# Antibody mutations at a helix and loop surface of a RidA family protein

The site on this RidA family protein, from the Bacteroidota/Chlorobiota group, posed a problem of mixed chemistry. Its helices and adjoining loop placed nonpolar side chains among charges of both signs, so an antibody Fv had to cover oily patches without stranding their polar neighbors. Every structure and outcome here came from computational prediction, and none was measured at the bench.

Target sequence: MQRAAITDAKTIGPYSPAQQVGNFLFVSGQIGLNTLTGKLESQDIETETRQVLVNLMGILQSAGYDSSNVVSTNVYLKDINDFVKMNVVYAKYFQEGNYPTRATVQVAALPKDARIEISAIAYKSNKK

Starting Fv: VH: EVQLQQSGPELVKPGASVKISCKASGYTFSSYFLHWVKQSHGKSLEWVGYTVLKYGYAGYNQKFKSKATLTLDNSSRTAYMELRSLTSEDSAVYYCVREPASLSPDGFEYWGQGTTLTVSS VL: DIKMTQSPSSMYASLGERVTITCKASQGILNFISWFQQKPGKSPKTLIYRSSNLADGVPSRFSGSGSGQDYSLTISSLEYEDMGIYYCLQDAFHPMTFGAGTKLELK

The predicted pose of the binder on its target:
């Protein structure tokens, strides 16, 4: 089984934005960096979560995947009290009745003092 | 049949408050967000915010957070927008519009007929 | 806030002409863009959602395209009923933001 790095997105450290292994795509945790400025500019959890999910969807798209292919996510929150507001935004990017599996935890800190980070695993059946 | 029926036009004095309603029918009310949009004298549209029955929550454009309060009454299937401390700049047509609460092939397909608000002394 | 720069602000076109209206977002919006038509005194009507999907009941002469920051709405052959004002909307980020509109008039 061969692997290929997805290099179309910027990173802030020594990791690939994603790695494709067979039909699976492993997407590194995304924080809410503005893709034009490279900075964390969101002022609340709702706006920051949208930026994270847009960044995640951009990586999926560049690899030929979409949100319907996402089978698992991990959500890391600086403050667990943001759970409901995070969910309202998160739900918009996945189809009801076909949500990925998920874990959500509070963490002591995130890079660049982010409020949220989301990682994902996607799968796309490649027939013929 | 999906319908969003808004309350009628309002003529109000500066400094007053007004409450505009949007009554929904023909769909599962809790499965959709209900957005409010302002259009000033045929100008570009501005998003005010939305209400979410499923999560008991309202979200706002920061520009309107001190101006608008968005609420729902599930029993009457009616969304409300209250605008306070009215000025002539609040004079506009206000629309409600529904959006699916999750990713969907449907978009913003159903708009209310609009409510004209005129603020004059 | 994402700025949606819509061009042109107005235009004249003849029946049967190919018409193209553009919107440029201040950052990538991943095809989370809709196009609306508004006639005088009426509510907006959705034409295109998610960049290129034709809404139910919209004639096939309408199409949408684009990616990243740059999006367009095309009418392949203008008809009389197509006069009105056209708006784009991005809903990738909140606040959702609209273009300033394009008034399409018969030449």
């Amino acid at each position: 089984m061969q692997r290929a790095a997805i290099t179309d997105a910027k990173t802030i450290g020594p990791y690939s934005p994603a790695q494709q292994v067979g039909n699976f795509l492993f997407v590194s945790g995304q924080i809410g960096l503005n893709t034009l400025t490279g900075k964390l500019e969101s002022q609340d959890i709702e706006t920051e979560t949208r930026q994270v999910l847009v960044n995640l969807m951009g990586i999926l798209q560049s690899a030929g995947y979409d949100s319907s292919n996402v089978v698992s996510t991990n959500v890391y929150l600086k403050d667990i009290n943001d759970f409901v507001k995070m969910n309202v935004v998160y739900a918009k990017y996945f189809q009801e009745g076909n949500y990925p599996t998920r874990a959500t935890v509070q963490v002591a800190a995130l890079p660049k003092d982010a409020r949220i980070e989301i990682s994902a695993i996607a799968y796309k059946s490649n027939k013929k | 049949e999906v319908q969003l029926q808004q309350s009628g036009p309002e003529l109000v004095k500066p400094g007053a408050s007004v409450k505009i309603s949007c009554k929904a029918s023909g769909y599962t009310f809790s499965s959709y967000f209900l957005h409010w949009v302002k259009q000033s004298h045929g100008k570009s549209l501005e998003w005010v915010g939305y209400t979410v029955l499923k999560y008991g929550y309202a979200g706002y454009n920061q520009k309107f957070k001190s101006k608008a309060t968005l609420t729902l009454d599930n029993s009457s299937r009616t969304a409300y927008m209250e605008l306070r401390s009215l000025t002539s700049e609040d004079s506009a047509v206000y629309y409600c519009v529904r959006e699916p609460a999750s990713l969907s092939p449907d978009g913003f397909e159903y708009w209310g007929q609009g409510t004209t608000l005129t603020v004059s002394s | 806030d994402i700025k949606m720069t819509q061009s042109p602000s107005s235009m004249y076109a003849s029946l049967g002409e190919r018409v193209t209206i553009t919107c440029k977002a201040s950052q990538g919006i991943l095809n989370f863009i809709s196009w609306f038509q508004q006639k005088p005194g009426k509510s907006p009507k959705t034409l295109i959602y998610r960049s290129s999907n034709l809404a139910d009941g919209v004639p096939s002469r309408f199409s949408g395209s684009g990616s990243g920051q740059d999006y367009s709405l095309t009418i392949s052959s203008l008809e009389y009923e197509d006069m009105g004002i056209y708006y784009c909307l991005q809903d990738a980020f909140h606040p959702m933001t609209f273009g300033a509109g394009t008034k399409l008039e018969l030449k």

H: and L: mark heavy- and light-chain residues, numbered sequentially along each chain; unprefixed residues belong to the target. Initially, heavy-chain aromatics surrounded V88, CDR-H3 lay along K92 to E96, and the light chain covered R50, V54 and M57. Each round was compared with the best design so far, called the working design.

## CDR-H3 and the surrounding loops

In round 1, H:A101V was predicted to be beneficial and was kept. The alanine had only grazed A91 and K92, whereas the valine made a main-chain hydrogen bond with K92. Because that bond did not involve the side chain, branching may have helped by favoring a suitable loop conformation.

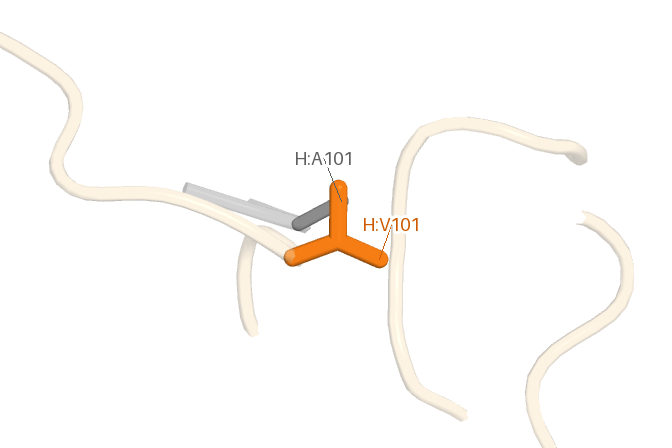
H:A101V, with the old side chain gray and the new one orange; target residues, blue in these close-ups, were too distant to draw. Here and below, any dashes link polar atoms that lie close in one sampled model; the description keeps to bonds found in a majority of the models.

Round 2 combined H:Y50E, H:Y57F, H:E99D and H:L103V and was computed to be highly unfavorable. No reliable binding arrangement emerged. Both tyrosines had hydrogen-bonded to E46 and touched V88, H:E99 had paired with K92, and H:L103 had rested against Y93 and F94. A carboxylate at H:50 might have repelled E46, although no mutation was isolated.

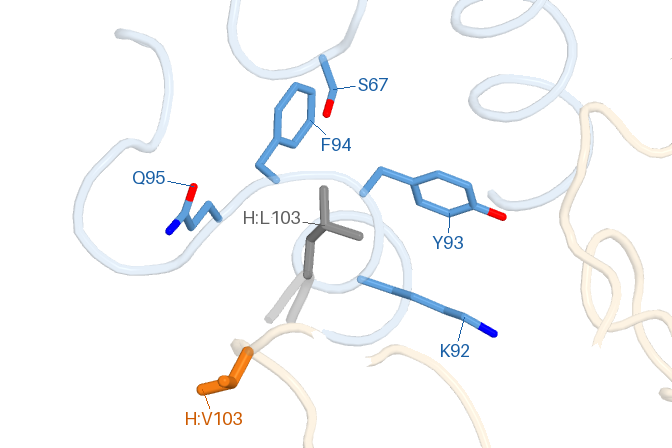
H:L103V overlaid on the earlier pose, near K92, Y93, F94 and Q95.

With H:S31K, H:L103I, L:A92S and L:F93L in round 3, the modelled interaction got stronger, and all four were retained. H:K31 formed a salt bridge with E96, where serine had lacked a steady contact. H:I103 added packing against Q95, and its main-chain bonding moved from K92 and F94 to F94 and E96. L:S92 turned glancing contacts into backbone hydrogen bonds with R50 and Y93, while L:L93 lay against R50 instead of Q51 and V54. Any of these could have contributed.

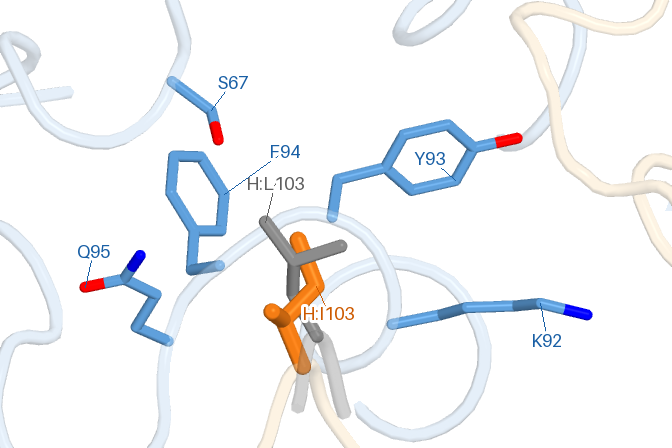
H:L103I beside K92, Y93, F94 and Q95.

## CDR-L3 and the helical face

Round 4 introduced H:F33I, H:Y55R, L:S92N and L:L93K, with a strongly negative predicted effect. The complex could not be modelled with confidence. The mutations removed aromatic rings from V88, altered the serine bonded to R50 and Y93, and replaced the leucine against R50 with a like charge. Lost packing and repulsion were both plausible causes.

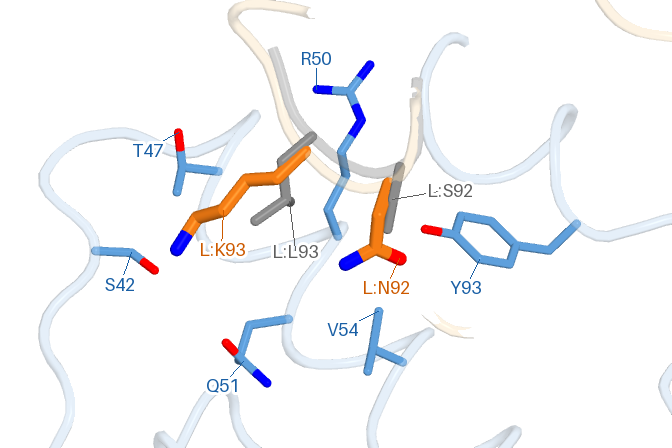
L:S92N and L:L93K overlaid on the earlier pose, near R50, Q51, V54 and Y93.

In round 5, H:Y50D, H:S102Q, L:F32M and L:S92N were predicted to be severely deleterious, leaving the placement uncertain. H:Y50 had touched V88, and L:F32 had lain against K92 and Y93. H:S102 had fitted against A91 and hydrogen-bonded to Y99, a space that glutamine may have crowded. The asparagine at L:92 recurred from round 4, again confounded by other changes.

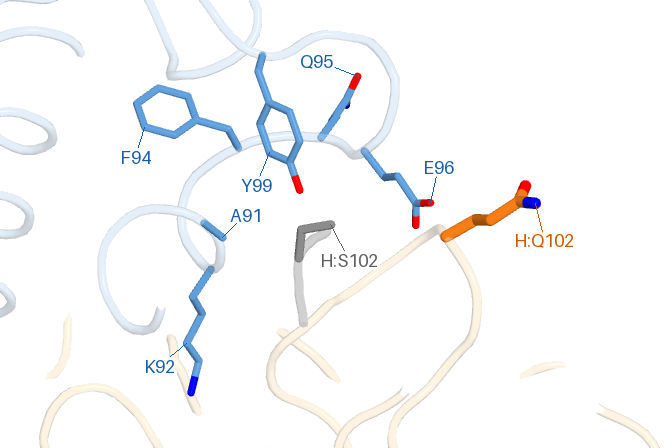
H:S102Q overlaid on the earlier pose, near A91, K92, E96 and Y99.

H:S102R, L:L30M, L:S92D and L:L93Y made the modelled interaction much weaker in round 6, and no trustworthy complex resulted. L:L30 had covered V54 and M57, and L:L93 had met R50. Both interface serines gave way to larger, charged residues, which may have disturbed their hydrogen bonding.

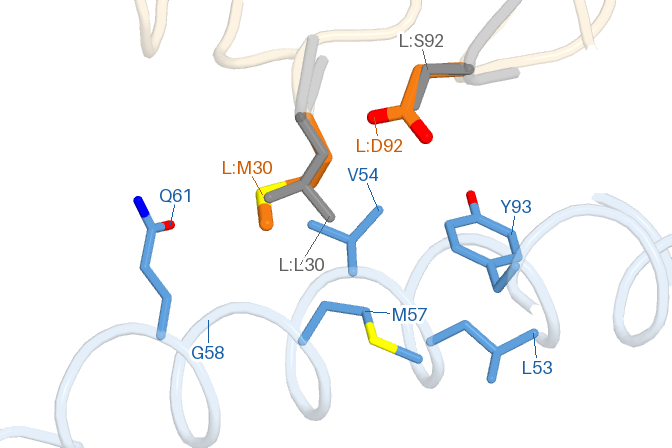
L:L30M and L:S92D overlaid on the earlier pose, near V54, M57 and Y93.

## The heavy chain from V84 to Y99

Round 7 tested H:I103F alone, which was computed to be unfavorable. Phenylalanine kept the contacts with F94 and Q95 but lost Y93 and the main-chain bonds to F94 and E96. The H:K31 salt bridge also disappeared, and new packing elsewhere, including H:F33 against K92, did not compensate. The ring was probably too bulky to let the backbones pair.

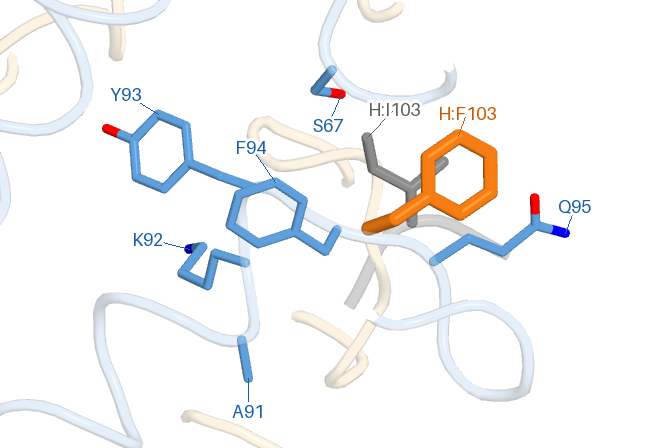
H:I103F beside K92, Y93, F94 and Q95.

The predicted effect of H:Y55G in round 8 was strongly negative. Tyrosine had covered V84, N87 and V88 and hydrogen-bonded to N87; glycine held no lasting contact. H:K31 also stopped packing against E96, and H:S102 lost its bond to Y99, suggesting that the ring helped seat the wider heavy-chain surface.

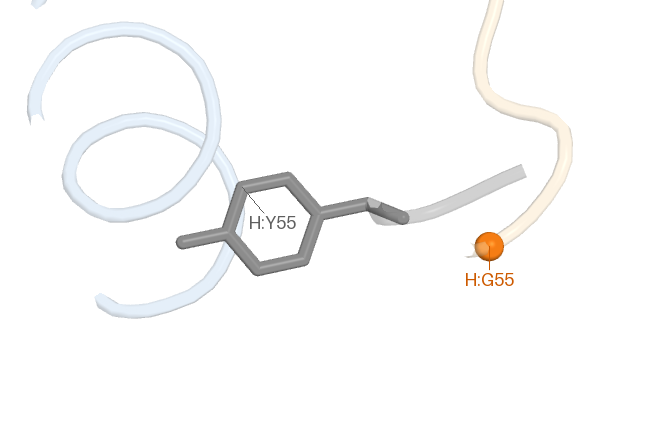
H:Y55G, with the old binder overlaid on the new pose and no target residue near enough to draw.

Round 9 brought H:K54R, H:Y55F, H:E99S and L:H94F, which were predicted to be beneficial and entered the working design. Where lysine had no longer held a steady contact, H:R54 formed a salt bridge with E96 and a hydrogen bond with Y99, as suited a guanidinium group with several donors. H:F55 covered N87, V88 and A91 without a hydroxyl, implying that the ring mattered more. The gain came despite H:S99 giving up the K92 salt bridge, L:F94 trading its hold on R50 for a faint V88 contact, and H:Y57 losing its bond to E46. Individual contributions remained unresolved.

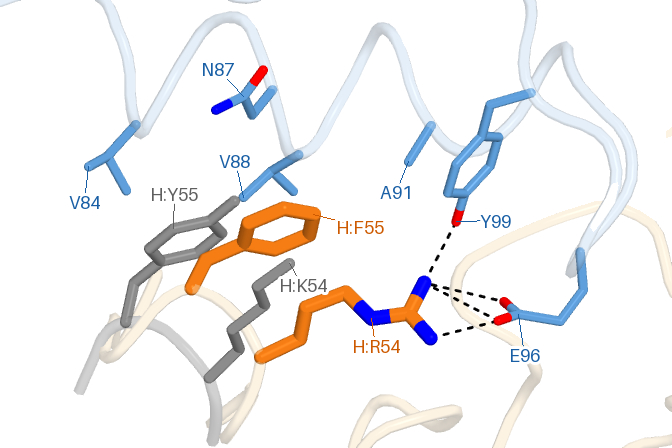
H:Y55F and H:K54R with V84, N87, V88, A91, E96 and Y99.

## CDR-L1 and the patch at V54 and M57

L:L30M alone, in round 10, was computed to be favorable and was carried forward. By then leucine contacted only V54, while methionine also reached M57, probably because its flexible, nonpolar chain extended farther. The same mutation had appeared in round 6, so that loss likely arose from its companions or the different background.

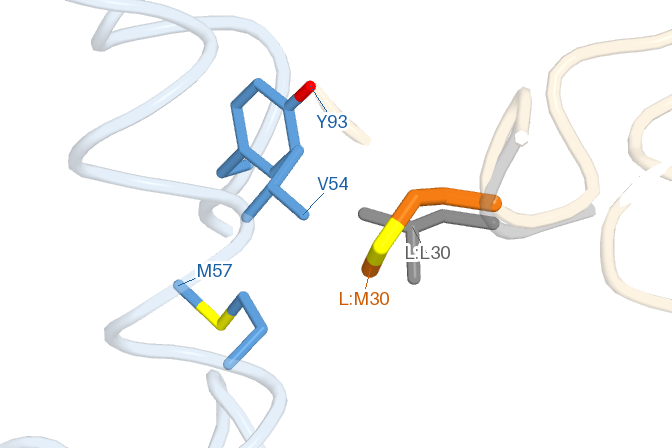
L:L30M beside V54, M57 and Y93.

In round 11, H:Y50I, H:R54P, L:M30E and L:S92T were predicted to be highly deleterious, with no dependable docked structure. H:Y50 had only brushed V88. However, proline could not reproduce the arginine's bonds to E96 and Y99, glutamate brought charge to the V54 and M57 patch, and threonine added a branch to the residue bonded to R50. These liabilities could not be separated.

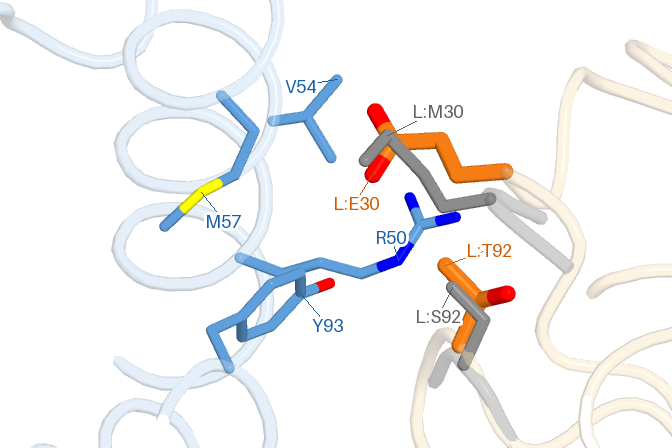
L:M30E and L:S92T overlaid on the earlier pose, near R50, V54, M57 and Y93.

The modelled interaction got weaker in round 12 with H:S30N, H:L53A, L:M30F and L:M96L. Neither heavy-chain position steadily touched the target before or after, and L:L96 only approached R50. L:F30 extended its packing to G58 and Q61, but the Fv shifted. H:R54 lost E96 and Y99, while H:K31 gained a salt bridge to E96. The larger ring may have prompted the shift, though the other mutations could have reshaped the loops.

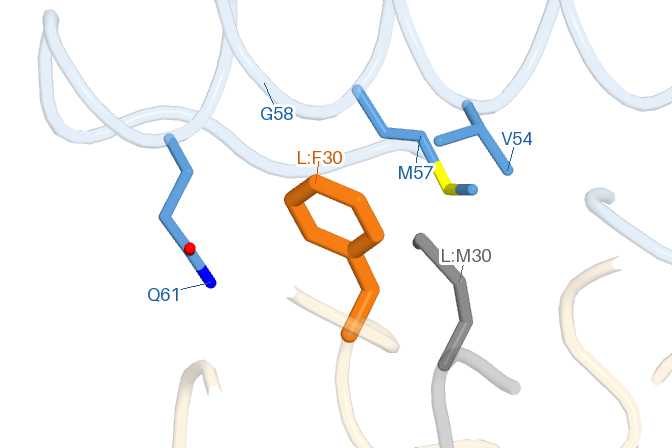
L:M30F beside V54, M57, G58 and Q61.

## Charged contacts at K92 and E96

Round 13 changed only L:D91L and was computed to be very unfavorable; the Fv could no longer be placed reliably. Aspartate had engaged K92 through a salt bridge and a backbone hydrogen bond. With H:E99 already replaced, leucine probably left that lysine without a countercharge.

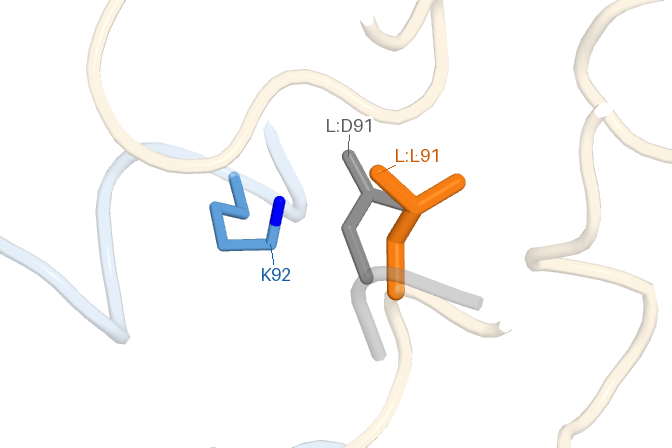
L:D91L overlaid on the earlier pose, beside K92.

For H:R54E, H:F55Y, H:Y57D and L:L93F in round 14, the predicted effect was strongly negative, and the binding geometry was unresolved. H:Y55 and L:F93 had been accommodated in earlier designs. Suspicion therefore fell on the charge reversal facing E96 and the loss of the H:Y57 ring from V84 and K85.

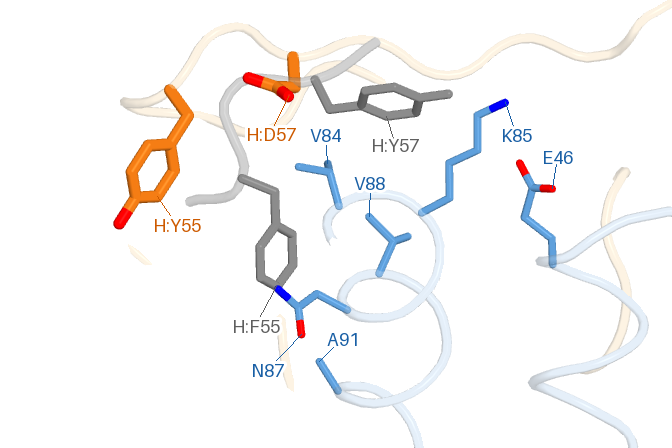
H:F55Y and H:Y57D overlaid on the earlier pose, near E46, V84, K85, N87 and V88.

## What the target wants from a binder

The best design combined the mutations of rounds 1, 3, 9 and 10. Its interface was modelled confidently, and its predicted interaction was far stronger than at the start.

Final Fv: VH: EVQLQQSGPELVKPGASVKISCKASGYTFSKYFLHWVKQSHGKSLEWVGYTVLRFGYAGYNQKFKSKATLTLDNSSRTAYMELRSLTSEDSAVYYCVRSPVSISPDGFEYWGQGTTLTVSS VL: DIKMTQSPSSMYASLGERVTITCKASQGIMNFISWFQQKPGKSPKTLIYRSSNLADGVPSRFSGSGSGQDYSLTISSLEYEDMGIYYCLQDSLFPMTFGAGTKLELK

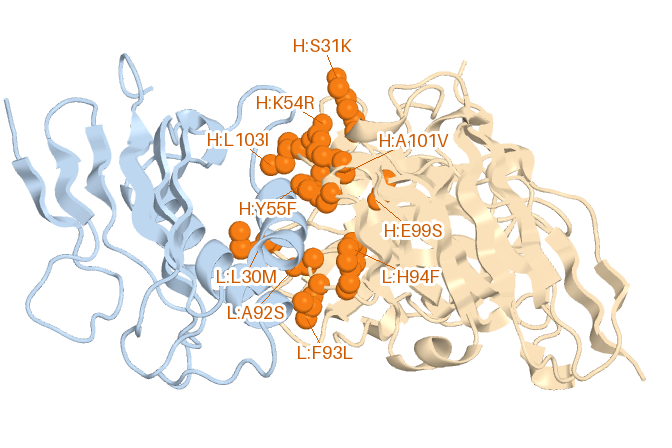
The final complex, with the target pale blue, the binder pale orange and mutated side chains as orange spheres.

Single mutations gave the clearest guidance. The predictions favored an aromatic ring at H:55 over N87 and V88, aspartate at L:91 against K92, and methionine at L:30 across V54 and M57. In CDR-H3 they favored valine at H:101 and isoleucine at H:103, with main-chain pairing along K92 to E96.

Grouped mutations gave more tentative support to basic residues at H:31 and H:54 near E96, aromatics at H:33, H:57 and L:32, serines at H:102 and L:92, and leucine at L:93 against R50. The predictions argued against stripping the H:55 side chain, enlarging H:103 to phenylalanine, or making L:91 nonpolar. Less certainly, they discouraged enlarging the two serines, adding charge over nonpolar patches, and facing R50 or E96 with a like charge.